The surface we are covering lies at the C-terminal end of a DUF3737 family protein from Lacticaseibacillus paracasei: an exposed run of strand and the loop leading into it. Our binder is a 68-residue miniprotein.

Here is the target: MVTYNNRFFHGERPLFGQKHATIIGTTFGKGESPLKKCRHIKLNQSTFQCKYPLWFSQHIAVSNTIFETMARSGIWYTVDIAISDSAIQAPKTFRRNQDIRLKNVHFSDASESLWNCDHISLDHVQASGNYFGMNSTNIVADYLDLIGD

And here is the starting design: MSELRYRLRIRDALPDVLESIERLGDNTYRVVFRDGDRSVTAIAESPEPVDAEEMVARSKRFLRRNFG

In silico complex, binder last:
């Protein structure tokens, strides 16, 4: 188990292929594709400020983290991800995923998120946007507060 | 376009058969769609007063647009 505490990463594919890591208080700044092809990652109190976070990853736990507006198209092709007590400000988050669990998560721009996903559990999720959940299966919510057209 | 606000409880897939609708206020309804074990319970709020028939139609369009 590797621990990254209060770190700052930027550029292309920071921590590509990282396995068995705990990441605390860390910022993924300007760049792209942080934490691509990772597995067994625990991420806490962190911030994503760049596009394409957590693609092709698995066994991911995220808490108290912010995916800022520039973190567009995040979390695609990822299996087994749990996110709690977090904010997602960028659209097109979660596509072609399996086994997504969200608890106490706020999407300030939920547009075109949760597409083509399977096994989605939403527990106290708030979201504003359109086309939230298209082509997804096995969805359970208790509850989802959704505002849109 | 009018902004719609929904508080949803969803159990496995999107059903489209109306089970019940209850008016909670001028702009607010509880709408339940069910198909066997699959269900959606919605507290639906419109920015303007609407009748129950219109709220059912709006709710079906909203759910299809998001979960269809």
């Amino acid at each position: 188990m590797v621990t990254y505490n209060n770190r700052f990463f930027h550029g292309e594919r920071p921590l590509f292929g990282q396995k068995h890591a705990t990441i605390i208080g860390t910022t993924f700044g300007k760049g792209e594709s942080p934490l691509k092809k990772c597995r067994h990652i625990k991420l806490n109190q962190s911030t994503f400020q760049c596009k394409y976070p957590l693609w092709f990853s698995q066994h991911i736990a995220v808490s108290n983290t912010i995916f800022e507006t520039m973190a567009r198209s995040g979390i695609w092709y990822t299996v087994d991800i749990a996110i709690s007590d977090s904010a997602i400000q960028a659209p097109k988050t979660f596509r072609r995923n399996q086994d997504i669990r969200l608890k106490n998560v706020h999407f300030s721009d939920a547009s075109e998120s949760l597409w083509n996903c399977d096994h989605i559990s939403l527990d106290h999720v708030q979201a504003s946007g359109n086309y939230f959940g298209m082509n997804s299966t096995n969805i359970v919510a208790d509850y989802l507060d959704l505002i849109g057209d | 376009m009018s902004e719609l606000r929904y508080r949803l409880r969803i159990r496995d897939a999107l059903p489209d058969v109306l089970e019940s609708i209850e008016r909670l206020g001028d702009n607010t309804y509880r709408v339940v769609f069910r198909d066997g074990d699959r269900s959606v319970t919605a507290i639906a709020e419109s920015p303007e007063p609407v009748d129950a028939e219109e709220m059912v139609a709006r709710s079906k369009r909203f759910l299809r647009r998001n979960f269809g």

The binder's first strand pairs with the target backbone between I139 and G148, while the end of its helix reaches the target loop from Y131 to N135. Every structure we look at is a prediction, and every effect on binding is computed from those models, not measured.

## Mutant 1: R7S+I10E

R7S+I10E is predicted to diminish binding sharply. On the binder strand, R7 only grazes the target, whereas I10 rests against target I139 and A141. The mutant has no reliable docked position, so we cannot read new contacts. A charge on that nonpolar patch is a plausible cause, though the edits are not separated.

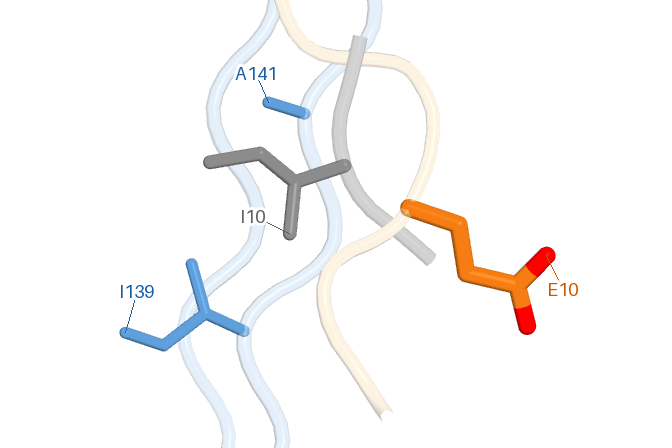
I10E beside target I139 and A141, with the old side chain gray, the new one orange and target residues blue. These views use one predicted model apiece and draw its polar contacts as dashes; the text follows the consensus of the predictions, so the two can differ.

## Mutant 2: A13F+N66L

With A13F+N66L we get a large predicted loss. Binder A13, in a loop, just brushes target I139. N66, on the helix, hydrogen-bonds to the backbone of target Y131 and F132, which a leucine side chain cannot do. That makes N66L a suspect, but the model settles on no convincing complex.

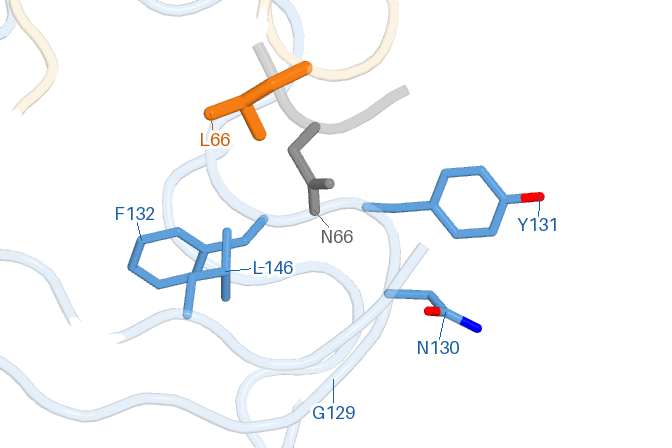
N66L near target Y131, F132 and L146.

## Mutant 3: R65A

R65A leaves predicted binding about where it was. This helix arginine leans on target Y131 and hydrogen-bonds to the backbone of D149. Alanine gives up both, so those contacts appear dispensable.

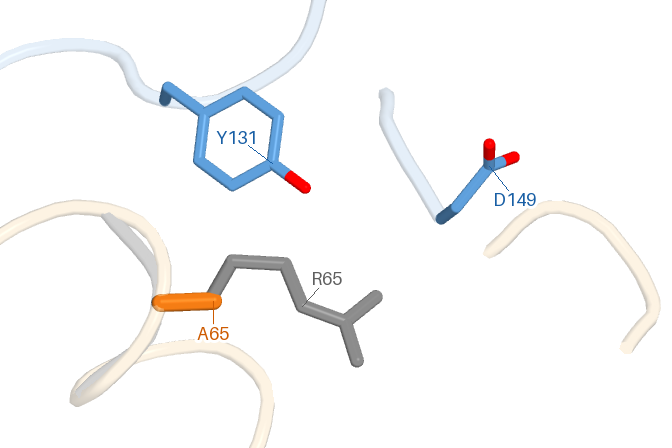
R65A with target Y131 and D149.

## Mutant 4: R9S+R65F

R9S+R65F is a poorer predicted binder. Serine removes the salt bridge from the binder strand to target D142, and F65 hardly reaches Y131. Since we have just seen R65 removed at little cost, the salt bridge is the likelier explanation, although phenylalanine may carry its own penalty.

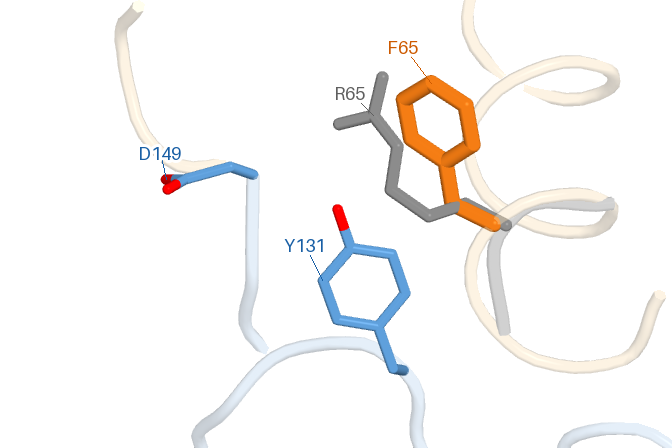
R65F with target Y131 and D149.

## Mutant 5: A13L+F67Q

For A13L+F67Q, the predicted loss is severe. Binder F67, at the end of the helix, sits against target I139, L144 and L146. Polar glutamine should suit that greasy cluster poorly, but we have no trustworthy pose, and the loop edit may contribute.

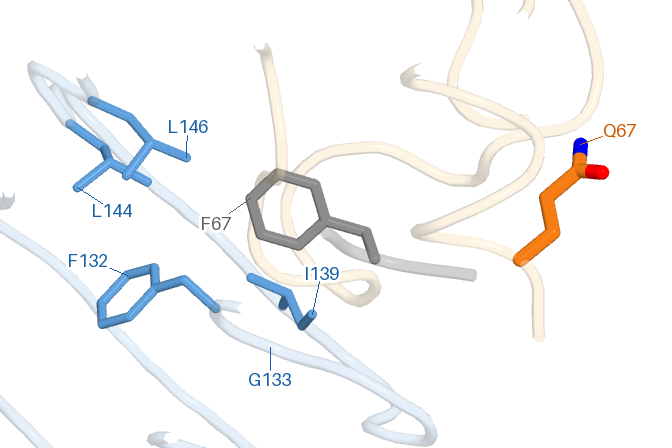
F67Q, laid onto the earlier pose, among target I139, L144 and L146.

## Mutant 6: S2R

S2R is predicted to boost binding, and it becomes the running best. At the start of the binder strand, serine skims target G148 and D149; arginine makes no consistent contact, and F67 slips off L144. The contacts do not explain this gain.

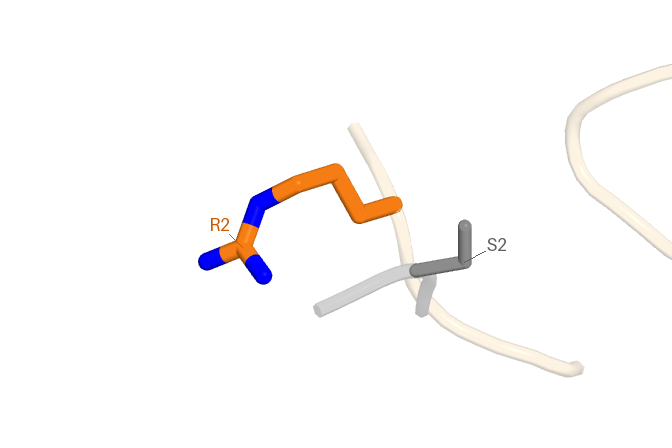
S2R, with no target residue close enough to draw.

## Mutant 7: E3R+Y6L

E3R+Y6L is a better predicted binder, so we carry both edits forward. Position 3 still lies against target I147, and now forms a salt bridge with D145, an acid that glutamate would tend to repel. Y6 paired with the backbone of L146; L6 pairs with Y143 and L144 and nestles against the L144 side chain.

Notice that the whole strand has slid by about two residues. Binder R2 takes over the backbone pairing with G148, L4 moves to L146, and R7 gains a salt bridge to D142. The new register may match charges and nonpolar groups better, but we cannot credit either edit alone.

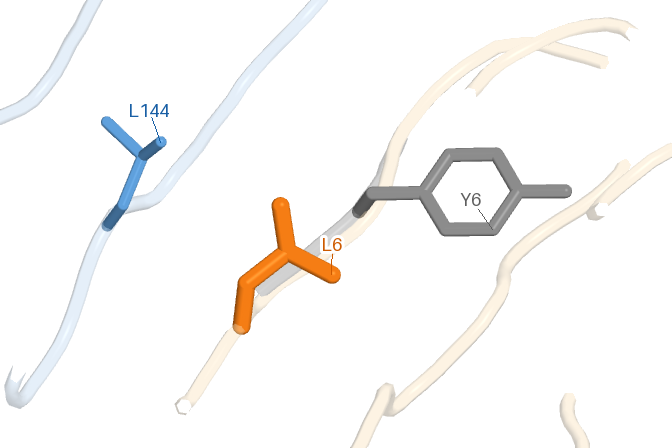
Y6L at target L144, with the old binder laid onto the new pose.

## Mutant 8: D51S

D51S is neutral for predicted binding, and the running best stands. Neither aspartate nor serine in this binder loop keeps any contact with the target.

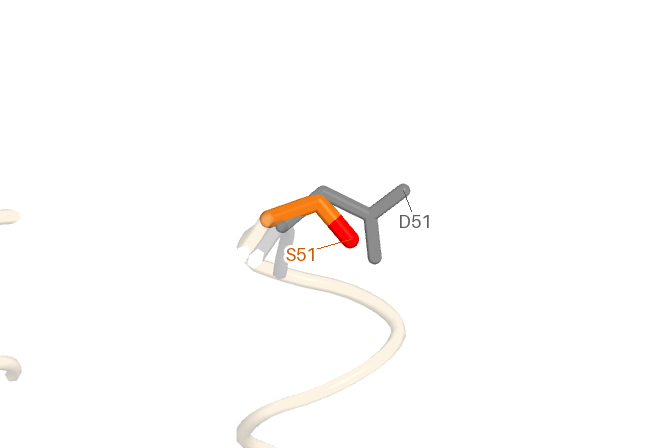
D51S, with no target residue within drawing range.

## Mutant 9: R2Y+R11D

R2Y+R11D brings a predicted gain and replaces the running best. Both positions keep their backbone hydrogen bonds, position 2 to target G148 and position 11 to N138. Elsewhere, binder F62 picks up D149 while L8 leaves V140 and A141. None of this clearly accounts for the improvement.

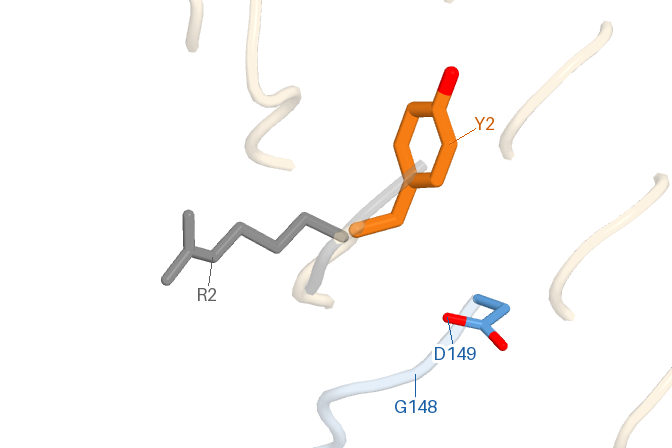
R2Y next to target G148 and D149.

## Mutant 10: M1Q+N66L

M1Q+N66L is a much poorer predicted binder. Glutamine touches target I147 just as methionine does. L66 stays against F132 and L146, but loses the hydrogen bonds to Y131, F132 and G133, and binder G68 lets go of N135. This time we have a pose to read, and it suggests that nonpolar contact cannot replace the asparagine's polar grip on the loop.

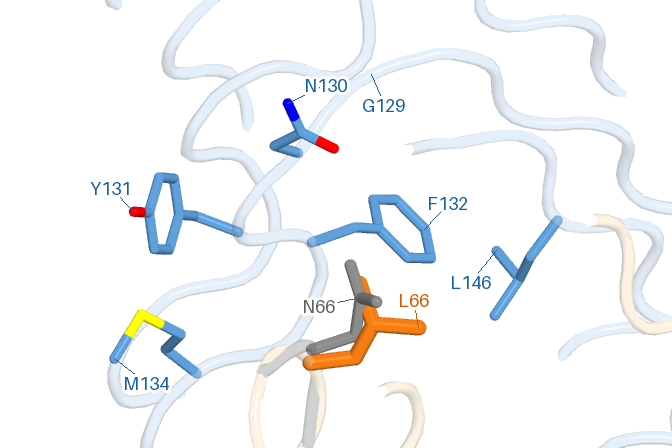
N66L against target Y131, F132, M134 and L146.

## Mutant 11: L8A+R65D

L8A+R65D makes little difference to predicted binding, and we keep neither edit. On the binder strand, A8 loses leucine's contact with target I139 but holds the backbone bond to A141. D65 drops the arginine's contacts with Y131 and D149. Both side chains seem to be optional.

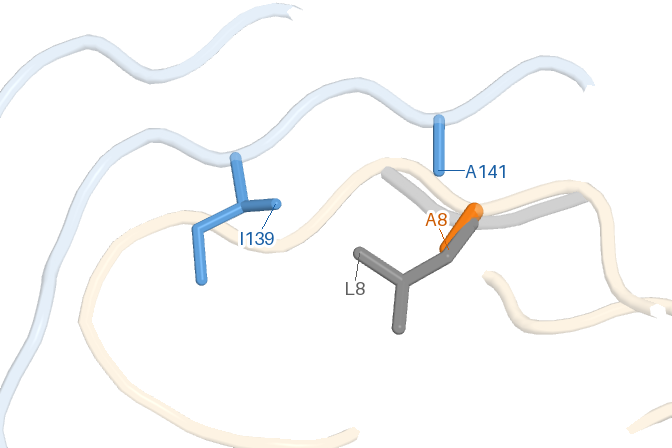
L8A beside target I139 and A141.

## Mutant 12: L8M+G68Q

Predicted binding is again level with the running best for L8M+G68Q, which we set aside. Methionine, also nonpolar, reproduces leucine's contacts with target I139 and A141. At the binder's tip, Q68 loses the backbone bond to N135, apparently at little cost.

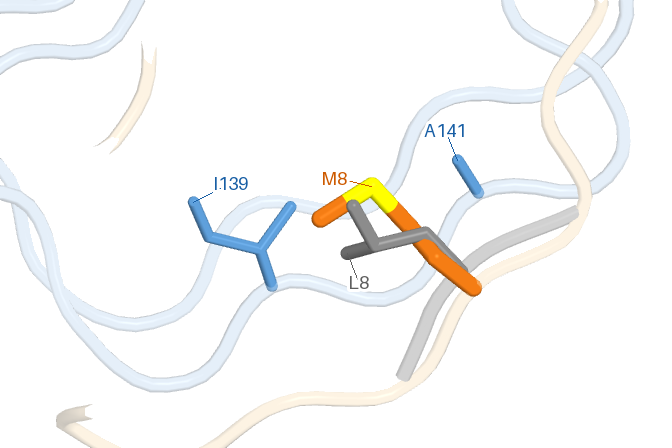
M8 replacing L8 near target I139 and A141.

## Mutant 13: F67A

F67A is predicted to diminish binding greatly. In the running best, the ring meets target I139; with alanine, the model finds no dependable placement for the binder. Here a single edit isolates the position. Alanine is nonpolar too, so we infer that bulk matters, at the interface or in supporting the helix.

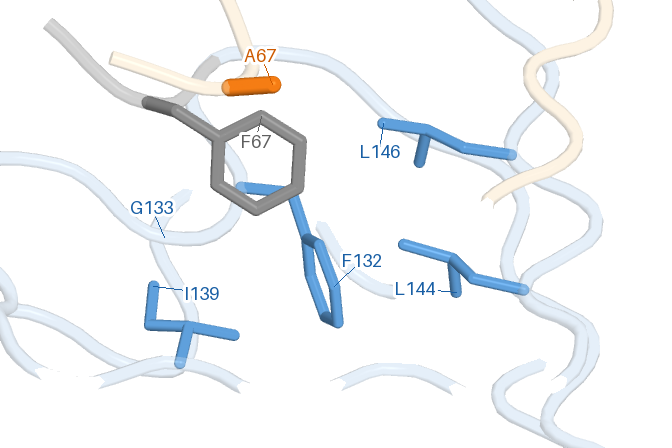
F67A facing target F132, I139, L144 and L146.

## Mutant 14: R9K+I10L

R9K+I10L gives neither a predicted gain nor a loss, so the running best is unchanged. Since the strand slid, binder R9 no longer bridges to target D142, and lysine simply rests on V140. L10 preserves both the backbone bond and the side-chain contact with I139, as we might expect of a similar nonpolar residue.

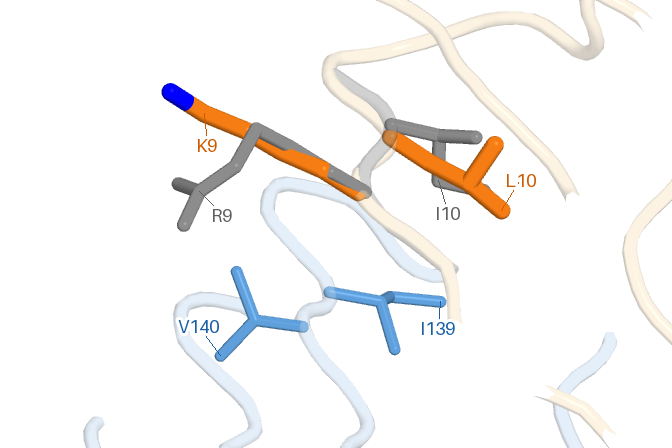
R9K and I10L alongside target I139 and V140.

## Mutant 15: L6F+R7E

L6F+R7E produces a steep predicted loss. F6 keeps its contact with target L144 and adds L146. E7, however, turns the salt bridge with D142 into two neighboring negative charges, and binder R5 gaining a bridge to D145 does not rescue the design. Repulsion is the natural reading, though the larger ring could share the blame.

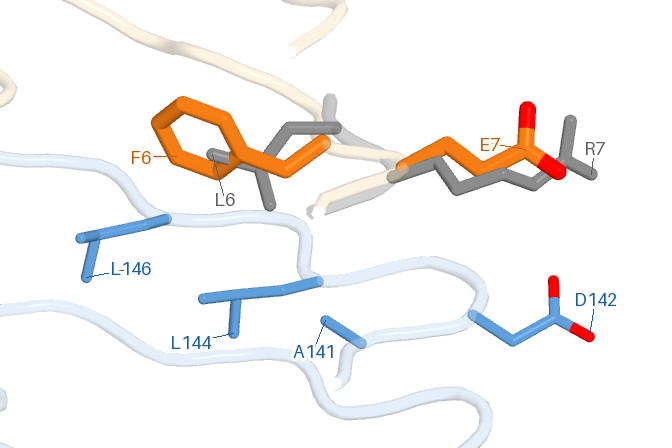
L6F and R7E with target D142, L144 and L146.

## Mutant 16: D12Q+N66Y

Binding is predicted to diminish heavily with D12Q+N66Y. Binder loop residue 12 goes from faint contact with target T137 to nothing consistent. Y66 still touches F132 and L146, but all of the asparagine's hydrogen bonds to the loop disappear. As with leucine, that missing network is the probable cause.

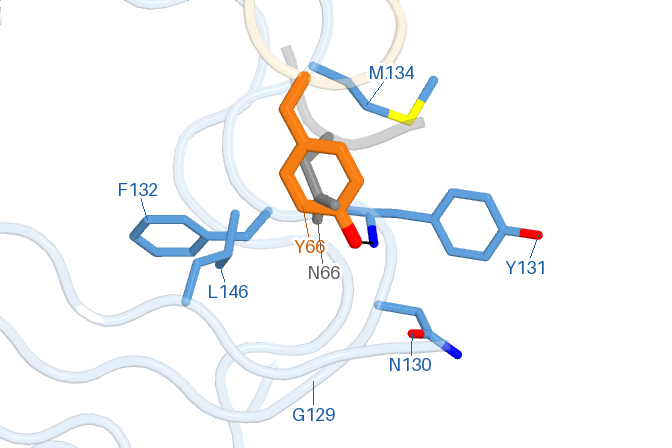
N66Y near target Y131, F132, M134 and L146.

## Mutant 17: L6Q+F67H

L6Q+F67H is a far poorer predicted binder, with no credible pose. Both edits put polar groups where the binder meets nonpolar target residues, L6 at L144 and F67 at I139. Either could be responsible, so we cannot say whether histidine alone would serve.

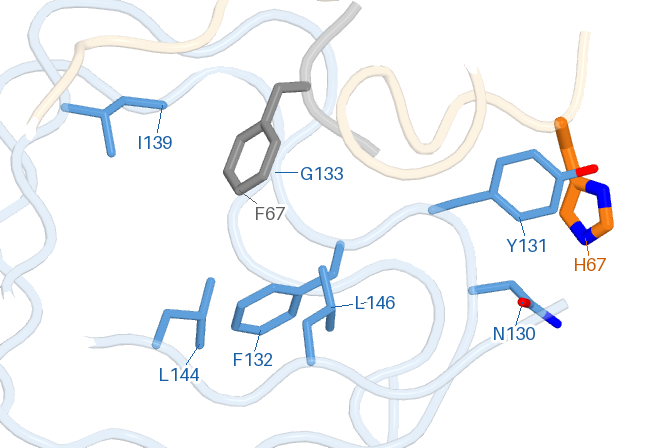
F67H, overlaid on the earlier pose, near target F132, I139, L144 and L146.

## Mutant 18: L8N+I10L

L8N+I10L shows a major predicted loss. L10 keeps its contacts and was tolerated alongside R9K, which points us toward position 8. N8 retains the backbone bond to target A141 but leaves I139, as does binder F67. Alanine also gave up that contact without harm, so the trouble is probably a polar amide beside the nonpolar patch.

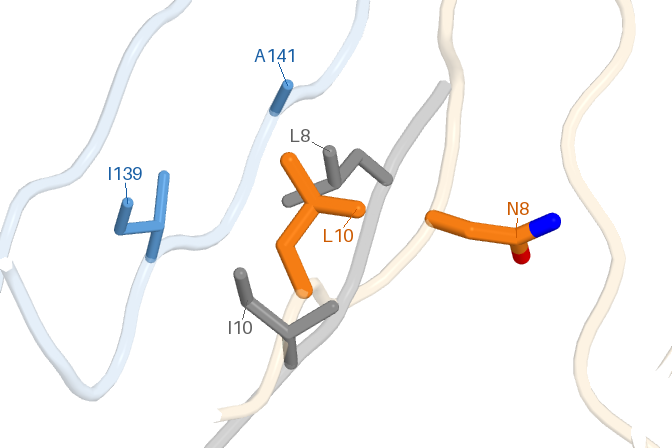
L8N and I10L by target I139 and A141.

## What the target wants

The overall best is mutant 9, which differs from the start by S2Y+E3R+Y6L+R11D. It is a much better predicted binder, with a confidently modelled interface.

Here is its sequence: MYRLRLRLRIDDALPDVLESIERLGDNTYRVVFRDGDRSVTAIAESPEPVDAEEMVARSKRFLRRNFG

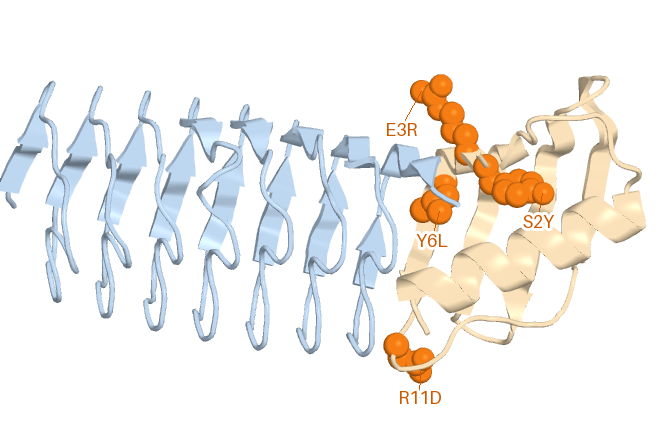
The final complex, with the target pale blue, the binder pale orange and the changed side chains as orange spheres.

The predictions favor a binder strand paired along the target backbone from N138 to G148. Along it, they favor arginines at binder positions 3 and 7, facing target D145 and D142, leucine at 6 against L144, and isoleucine or leucine at 10 against I139. Position 8 accepts leucine, methionine or alanine.

On the helix, they favor asparagine at 66, hydrogen-bonded to the target loop, and the bulky, nonpolar phenylalanine at 67. Positions 65 and 68 look more forgiving.

What they discourage is an acid facing D142, polar side chains at the I139 and L144 patch, a small residue at 67, and trading the hydrogen bonds of N66 for bulk. Most of these lessons come from paired edits, so they remain inferences about predicted binding.